The surface that this antibody Fv covers on an archaeal 4a-hydroxytetrahydrobiopterin dehydratase consists mainly of a helix near the C terminus, the loop leading into it, and two neighbouring acidic patches. None of the antibodies described here has been made or assayed, so their structures and all effects on binding are predictions.

Target sequence: MMILTFGADFLSWKVIDEHHLEKNFSFEDFITALDFVNKAGQVCEEQDHHAEFILSWGSVIVKTWSHDVNSITERDYRLAEGIDGVYSNGPQR

Starting Fv: VH: QVQLVQSGAEVKKPGSSVKVSCKASGGTFRGYAIHWVRQAPGQGLEWMGGILASFGLIDYNQRFKGRVTITADESTSTAYMELSSLRSEDTAVYYCARLDIPGPRGDTRSYWGQGTLVTVSS VL: DIVMTQTPLSLSVTPGQPASISCRSSQSRLNSNGSNLRHWYLQKPGQSPQLLIYFVSNRASGVPDRFSGSGSGTDFTLKISRVEAEDVGVYYCMQSRVTRLTFGQGTKLEIK

Predicted structure:
Amino acid sequence: MMILTFGADFLSWKVIDEHHLEKNFSFEDFITALDFVNKAGQVCEEQDHHAEFILSWGSVIVKTWSHDVNSITERDYRLAEGIDGVYSNGPQR
Amino acid sequence: QVQLVQSGAEVKKPGSSVKVSCKASGGTFRGYAIHWVRQAPGQGLEWMGGILASFGLIDYNQRFKGRVTITADESTSTAYMELSSLRSEDTAVYYCARLDIPGPRGDTRSYWGQGTLVTVSS
Amino acid sequence: DIVMTQTPLSLSVTPGQPASISCRSSQSRLNSNGSNLRHWYLQKPGQSPQLLIYFVSNRASGVPDRFSGSGSGTDFTLKISRVEAEDVGVYYCMQSRVTRLTFGQGTKLEIK
């Protein structure tokens, strides 16, 4: 089956000013959002590529760009996919 | 070490189509864009299109709009480029290429397939 | 669409002498985004293109230090401090995005 599947995670990342990828993730409460940040942080360490996280009650905004070129590269898309994986495999909201 | 291995040379008649494959060996191409670039005899490099399969992102050179279809099969680590309605001026060497941008501690590398000669003649 | 314009298109150099190739983008990228996504390739006779310089000024692995790159605004430059016989071929500037590349026309370098 070679059907392209468009999940909310794929369609929710936005390209901002040709500078960074950005996605807002939703959660039931603060502790669930904090747990996501910790797990997403491990993906950043595994990939040796690090995002900016803005943690709030029930919300995490993730921004990723490549600092060496101050722009979006393939590294940012690889990180975005990994972070989507953390959210998809997390507890139900 | 990643290698890009392309399908063999082809001789085609005008009006037909050609589909060139590009297999990544020694690794996956998930998370890496694959580009198609051609070079007619004595001419420069001409970008045809690129694909980032993991996000379903595909771009085409407008010059080829409607004649080029780029696809990928991640299970076999193979990208494909199909050029339809062939003309004699489509005679060229067709390359697949990958610009590998590792993390901050790694060097950027460029991987090119060996090229596939497509000859379009009556 | 972006057009990359190289000058000169042909260059004949005495061995040991310097060479310089310029590339100009038709579209200004004066904000900090994207201006560093510019590269230089060398295609030696009968070979696939090989990366020389990436992100304006970084030498690719195995590239001699006689090759250097620099740039600002819409312009960027490849310099060879001392041309050697093995440097013959066609030099291309290129601008990249994740799924899009734009090549210049090429500069043929020959030994005089």

Numbering is sequential along each chain and follows no antibody scheme. Antibody residues are marked heavy or light; unmarked residues belong to the target. Initially, heavy CDR2 lies against Tyr77, Ala80 and Glu81, heavy CDR1 meets Glu74, Arg78 and Glu81, and heavy CDR3 extends from the helix to Asp48. The light chain covers Val69 and reaches Asp17, Thr73 and Tyr77. Each design is built from and compared with the reference, the best sequence so far, which at first is the starting Fv.

Heavy p.Gly31Pro and p.Ala33Met, with light p.Asn33Leu, give a design that is far inferior by the score. In the reference, the backbones of heavy Gly31 and heavy Ala33 hydrogen-bond to Arg78 and Glu74, respectively, and light Asn33 bonds to the Asp17 backbone. Proline restricts the main chain and leucine lacks a polar group, so these bonds may suffer, but the variant cannot be placed reliably.

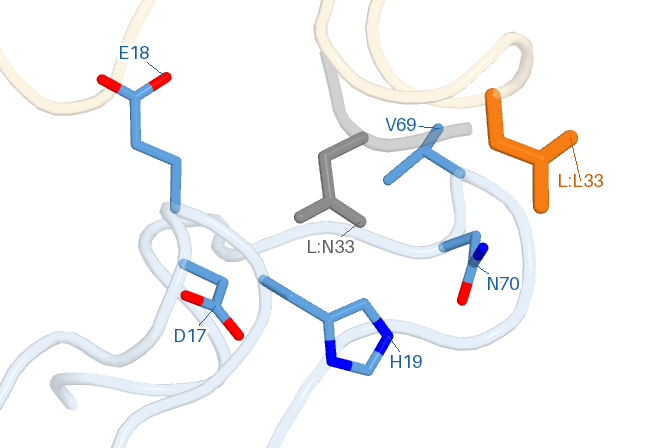
Light p.Asn33Leu is superposed on the reference pose near Asp17 and Asn70, with the old side chain gray, the new one orange and target residues blue. In every panel, a dashed line is a polar contact in that particular model; only those that persist from model to model count as bonds in the text.

The design with heavy p.Arg30Tyr, p.Gly31Asp and p.Ser54Lys underperforms in silico. Heavy Tyr30 gives up the arginine's packing and salt bridge with Glu81, while heavy Asp31 keeps the backbone bond to Arg78. Heavy Lys54 forms its own bridge to Glu81, which serine only grazes, but heavy Phe55 leaves Ala80. The replacement bridge apparently does not cover the costs.

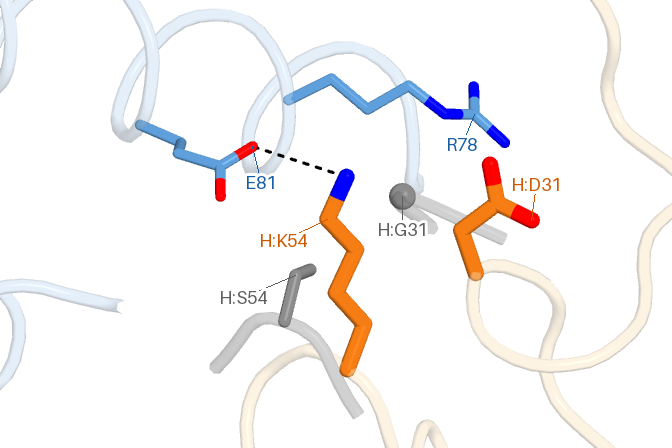
Heavy p.Gly31Asp and p.Ser54Lys are shown with Arg78 and Glu81.

Pairing heavy p.Leu52Ile with p.Phe55His makes the design markedly inferior by the score. Both original residues rest on Tyr77, and the phenylalanine also covers Ala80 and Glu81. No dependable complex emerges, so it is only an inference that altered branching or a smaller, more polar ring fits this patch poorly.

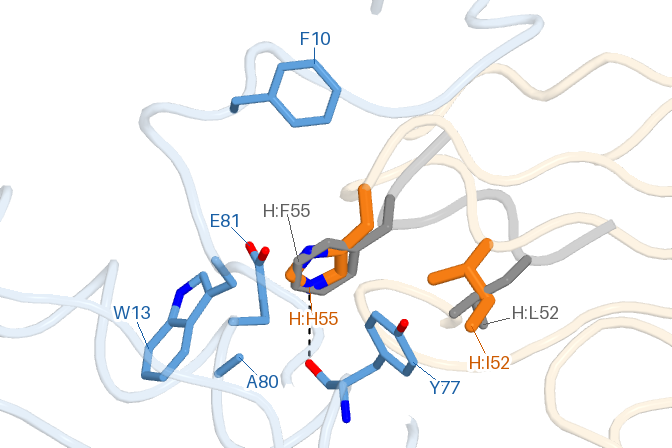
Heavy p.Phe55His and p.Leu52Ile appear beside Tyr77, Ala80 and Glu81.

With heavy p.Gly31Thr and light p.Asn36Lys, the design outperforms the reference in silico. Heavy Thr31 keeps the backbone bond to Arg78 and adds packing against it, plausibly because threonine offers a surface that glycine lacks. Light Lys36 lies against Val69, as asparagine does. Elsewhere, heavy Tyr32 gains contact with Glu74 and heavy Pro104 with Arg75. Neither change can be credited alone, and both enter the reference.

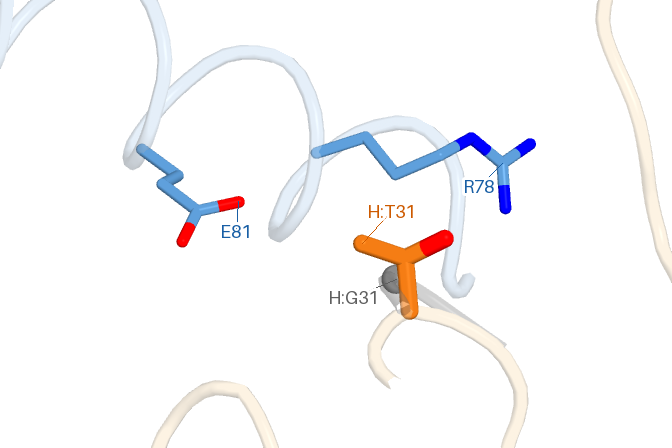
Heavy p.Gly31Thr is drawn with Arg78 and Glu81.

Heavy p.Gly103Thr, combined with light p.Asn58Lys and p.Leu101Trp, is superior by the score. Heavy Thr103 brushes Gln47 as well as Arg75 and Arg78, which glycine already skims. Neither light position has a persistent target contact before or after. The contacts do not explain the gain, and all three changes are carried forward.

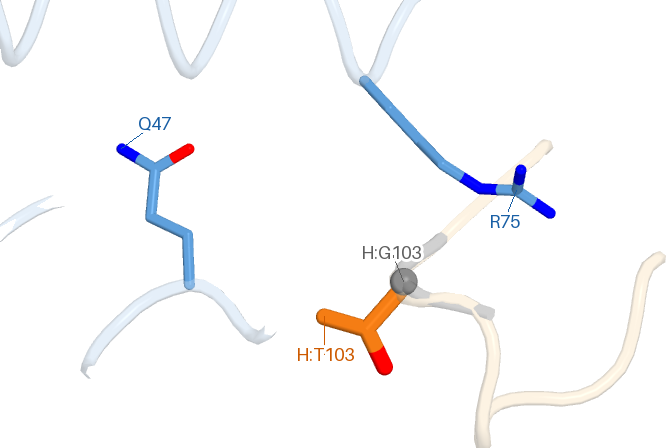
Heavy p.Gly103Thr is shown near Gln47 and Arg75.

A design carrying heavy p.Leu57Trp and light p.Phe55Ala underperforms severely in silico. Tryptophan preserves the leucine's contact with Tyr77, but alanine hardly reaches Val69, which the light-chain phenylalanine covers. Heavy Thr31 and heavy Ile101 lose their respective backbone bonds to Arg78 and Glu74, although heavy Tyr32 gains a bond to Arg78. Either uncovering the nonpolar valine or accommodating the larger ring could be responsible.

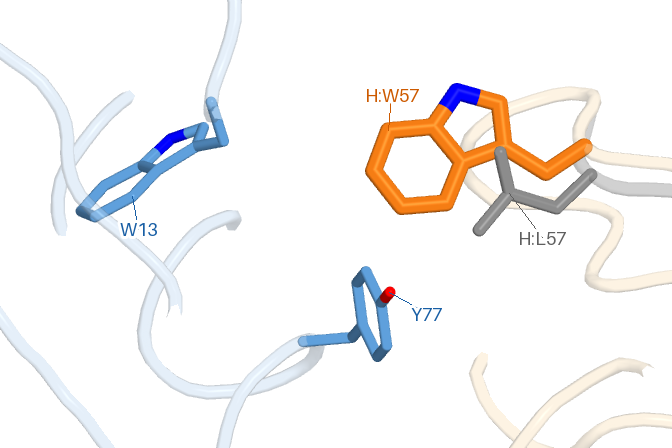
Heavy p.Leu57Trp appears with Trp13 and Tyr77.

The combination of heavy p.Tyr32Phe, p.Leu52Gly, p.Phe55Met and p.Pro104Asn is far inferior by the score. Heavy Phe32 keeps Glu74 but releases Arg78, heavy Gly52 has no side chain to offer Tyr77, and heavy Met55 retains Tyr77 while exchanging Ala80 and Glu81 for Glu74. Heavy Asn104 trades packing against Arg75 for hydrogen bonds to His49 and the Asp48 backbone. These bonds seem a poor return for thinner coverage of the helix, where heavy Ala33 also loses its bond to Glu74.

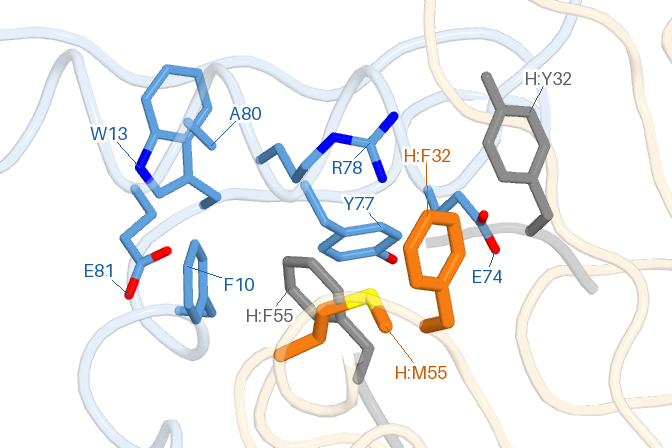
Heavy p.Phe55Met and p.Tyr32Phe are shown with Glu74, Tyr77, Arg78 and Glu81.

Introducing heavy p.Ala33Tyr with light p.Gln27Gly and p.Phe55Lys causes the design to underperform greatly in silico. The original residues supply, in order, a backbone bond to Glu74, a hydrogen bond to Glu18 and packing against Val69. Crowding by tyrosine or a charge beside the valine may be at fault, but the modelled complex is too uncertain to say.

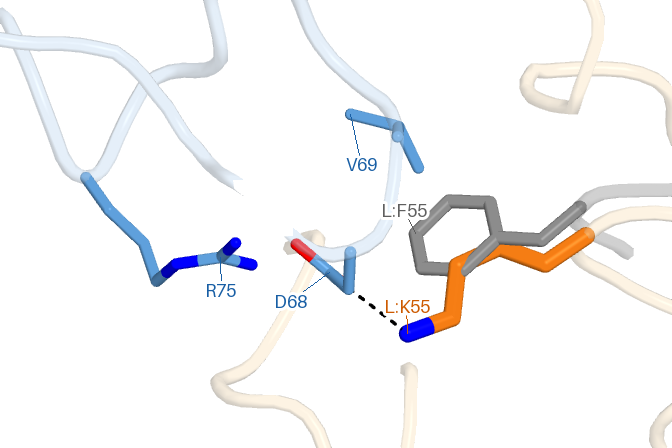
Light p.Phe55Lys is drawn with Asp68, Val69 and Arg75.

Heavy p.Pro102Trp and p.Arg105Gly together are inferior by the score. Tryptophan leans on Arg75 in place of the proline's backbone hydrogen bond, and glycine abolishes the salt bridge to Asp48. Heavy Ile101 also loses its bond to Glu74, and heavy Pro104 its contact with Arg75, suggesting that exchanging a rigid residue and adding a flexible one unsettles heavy CDR3.

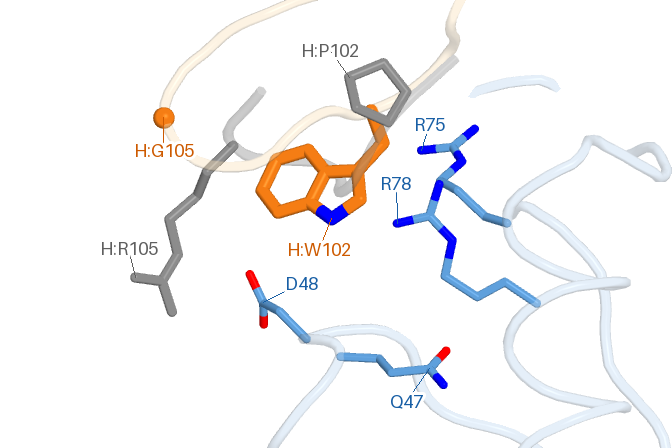
Heavy p.Pro102Trp and p.Arg105Gly appear with Asp48, Arg75 and Arg78.

The design bearing heavy p.Phe55Leu, p.Leu57Thr and p.Arg105Lys underperforms in silico by a wide margin. Heavy Leu55 holds Tyr77 but no longer spans Ala80 and Glu81, and heavy Thr57 only grazes the tyrosine. Heavy Thr31 loses its bond to Arg78, and heavy Tyr32 its packing there. Since lysine preserves the bridge to Asp48, the reduced hydrophobic surface of heavy CDR2 is the likelier cause.

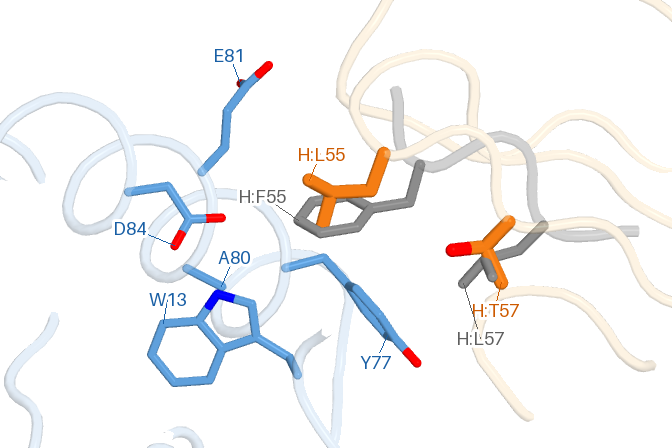
Heavy p.Phe55Leu and p.Leu57Thr are shown around Tyr77, Ala80 and Glu81.

With heavy p.Asp100Glu, p.Pro102Asp, p.Thr103Arg and p.Arg105Ala, the design is inferior by the score. Heavy Glu100 avoids the aspartate's close approach to the like-charged Glu74, and heavy Asp102 replaces a backbone bond to Arg75 with a salt bridge to Arg78. Heavy Arg103 takes over the Asp48 bridge from heavy position 105, but brings positive charge near Arg75. That repulsion, with backbone bonds lost at heavy Thr31 and heavy Ile101, may outweigh the new charge pairs.

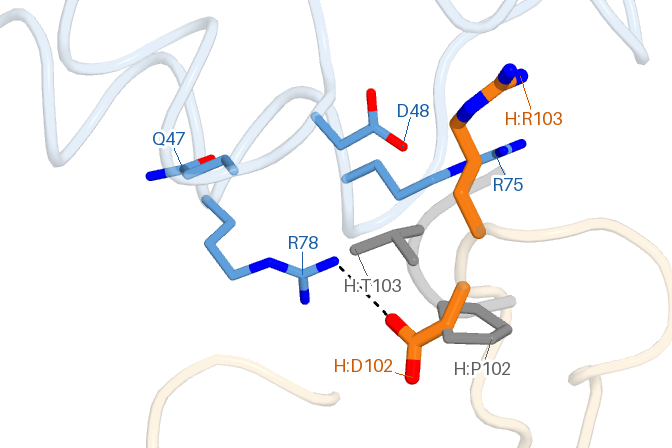
Heavy p.Thr103Arg and p.Pro102Asp are drawn with Asp48, Arg75 and Arg78.

Heavy p.Thr31Glu and p.Phe55Tyr, joined by light p.Lys36Leu, underperform in silico. Heavy Tyr55 keeps Tyr77, loses Ala80, reaches Phe10 and Arg78, and hydrogen-bonds to Glu81. Light Leu36 stays against Val69 and adds a main-chain bond to it. Heavy Glu31, however, gives up both the bond and the packing with Arg78, and heavy Tyr32 also leaves that residue. The withdrawal of heavy CDR1 from Arg78 is a plausible cause, though it is not isolated.

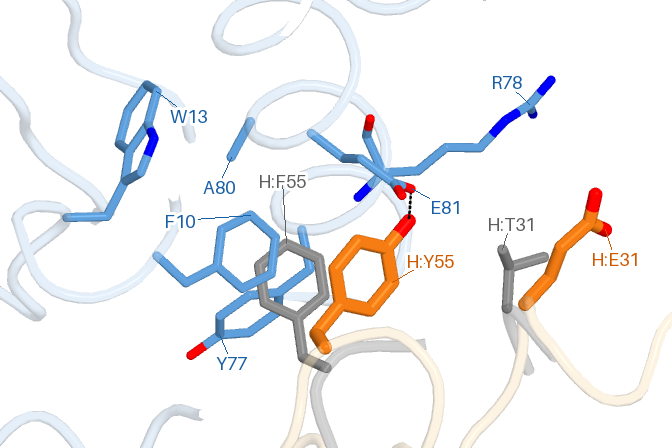
Heavy p.Phe55Tyr and p.Thr31Glu appear with Phe10, Tyr77, Arg78 and Glu81.

The pair heavy p.Leu52Asn and light p.Val98Asn is greatly inferior by the score. Heavy Asn52 loses Tyr77 and merely skims Glu74. Light Asn98 abandons the valine's contacts with Ile72, Thr73 and Tyr77 and instead hydrogen-bonds to Glu18. Both chains thus withdraw nonpolar side chains from the tyrosine ring, for which amides are probably poor substitutes.

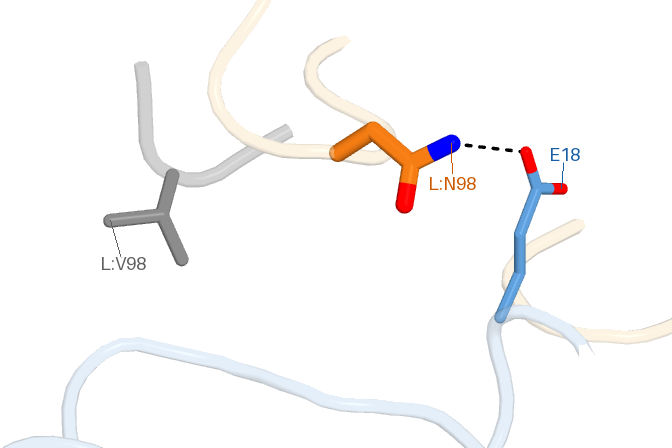
Light p.Val98Asn is shown with Glu18, with the reference antibody superposed on the new pose.

Heavy p.Ala53Pro and p.Thr108Val, with light p.Ser32Arg and p.Arg38Leu, yield a design that outperforms in silico. None of these positions contacts the target consistently, before or after. Nearby, light Arg29 gains packing against Glu18 and light Ser35 a hydrogen bond to Ser71, while heavy Thr31 loses its backbone bond to Arg78. An indirect effect on loop shape is possible, but direct contacts offer no explanation. All four changes pass into the reference.

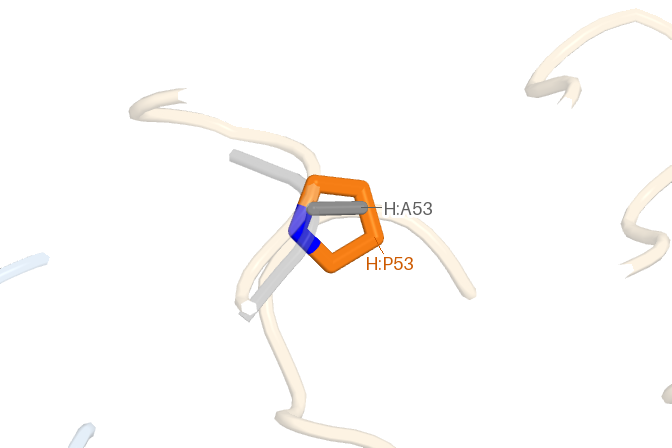
Heavy p.Ala53Pro is shown with no target residue near enough to draw.

Combining heavy p.Leu57Lys and p.Arg105Asp with light p.Arg29Leu and p.Lys36Asn leaves the design far inferior by the score. In the reference, heavy Leu57 rests on Tyr77, heavy Arg105 pairs with Asp48, light Arg29 pairs with Asp17, and light Lys36 holds Val69. The variant has no trustworthy placement, but removing both arginines and putting an acid near Asp48 would be expected to weaken binding.

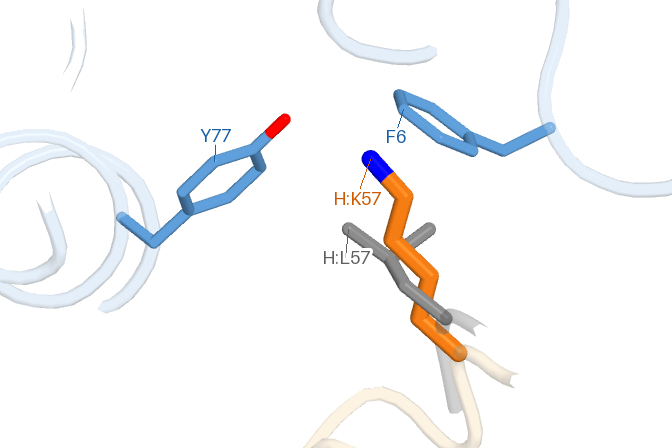
Heavy p.Leu57Lys is superposed on the reference pose beside Phe6 and Tyr77.

The design with heavy p.Tyr32Trp and light p.Asn33Gln, p.Gly34Met and p.Arg97Tyr strongly underperforms in silico. Heavy Trp32 keeps Arg78 but loses Glu74. Light Gln33 shifts from Asp17 and Asn70 to Glu18 and Ser71, light Met34 remains peripheral, and light Tyr97 replaces a salt bridge to Glu18 with a hydrogen bond and packing. Light Ser35 and light Lys36 lose their bonds to Ser71 and Val69, suggesting that the larger residues displace light CDR1.

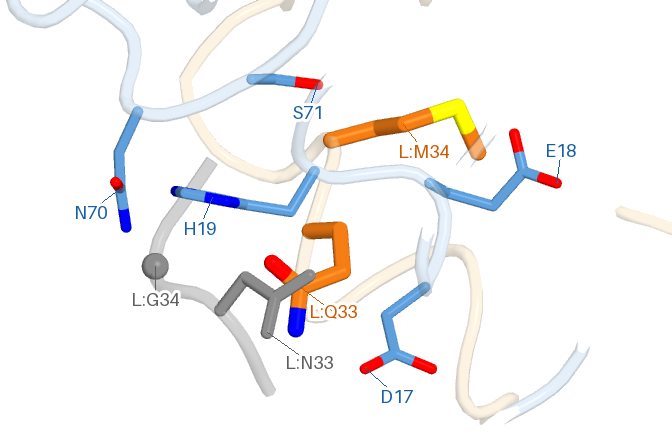
Light p.Asn33Gln and p.Gly34Met are drawn with Asp17, Glu18, Asn70 and Ser71.

Heavy p.Pro102Gln and p.Pro104Glu, alongside light p.Lys36Glu and p.Phe55Met, are inferior by the score. Heavy Gln102 keeps the backbone bond to Arg75 and adds one to Arg78, and light Met55 still covers Val69. Heavy Glu104 stays on Arg75 but approaches the like-charged Asp68, light Glu36 nearly loses Val69, and light Arg29 parts from Asp17 and Glu18. Added negative charge probably suits these acidic loops poorly.

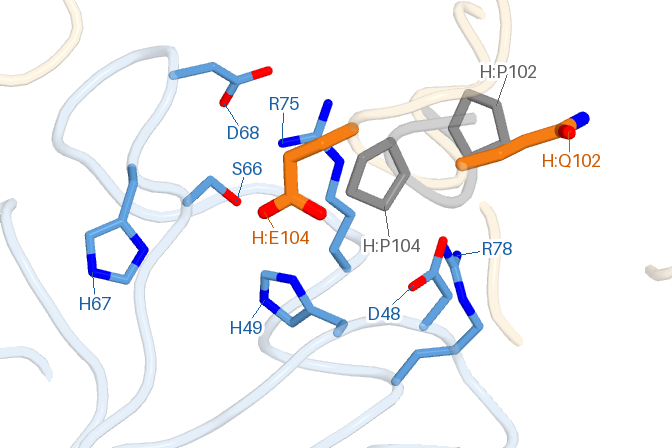
Heavy p.Pro104Glu and p.Pro102Gln appear with Asp68, Arg75 and Arg78.

The best design overall therefore carries heavy p.Gly31Thr, p.Ala53Pro, p.Gly103Thr and p.Thr108Val, and light p.Ser32Arg, p.Asn36Lys, p.Arg38Leu, p.Asn58Lys and p.Leu101Trp. It is far superior to the starting Fv by the score, and its interface is predicted with confidence.

Its sequence is: VH: QVQLVQSGAEVKKPGSSVKVSCKASGGTFRTYAIHWVRQAPGQGLEWMGGILPSFGLIDYNQRFKGRVTITADESTSTAYMELSSLRSEDTAVYYCARLDIPTPRGDVRSYWGQGTLVTVSS VL: DIVMTQTPLSLSVTPGQPASISCRSSQSRLNRNGSKLLHWYLQKPGQSPQLLIYFVSKRASGVPDRFSGSGSGTDFTLKISRVEAEDVGVYYCMQSRVTRWTFGQGTKLEIK

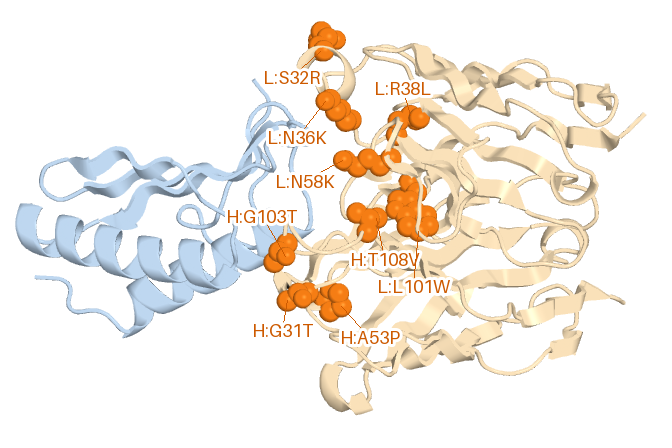
The whole complex shows the target in pale blue, the antibody in pale orange, and side chains differing from the start as orange spheres.

Because every design combines changes, the needs of single positions remain inferences. The predictions chiefly favor a hydrophobic enclosure of Tyr77 by heavy Leu52, heavy Phe55, heavy Leu57 and light Val98, together with nonpolar cover for Val69 from light Leu37 and light Phe55. Along the helix, they favor a compact heavy Thr31 and an aromatic heavy Tyr32 against Arg78, with backbone bonds from heavy Ala33, heavy Ile101 and heavy Pro102 to the stretch containing Glu74, Arg75 and Arg78. At the acidic rim, they favor positive partners: heavy Arg30 for Glu81, heavy Arg105 for Asp48, light Arg29 for Asp17 and light Arg97 for Glu18. Small polar residues at light positions 33 and 35 supply hydrogen bonds to the adjoining loops.

The predictions disfavor smaller or more polar residues around Tyr77, acids facing Asp48 or Asp68, and new salt bridges gained at the expense of existing packing and backbone bonds. The designs they prefer keep the central side chains intact and vary positions at the edge of the interface or outside it.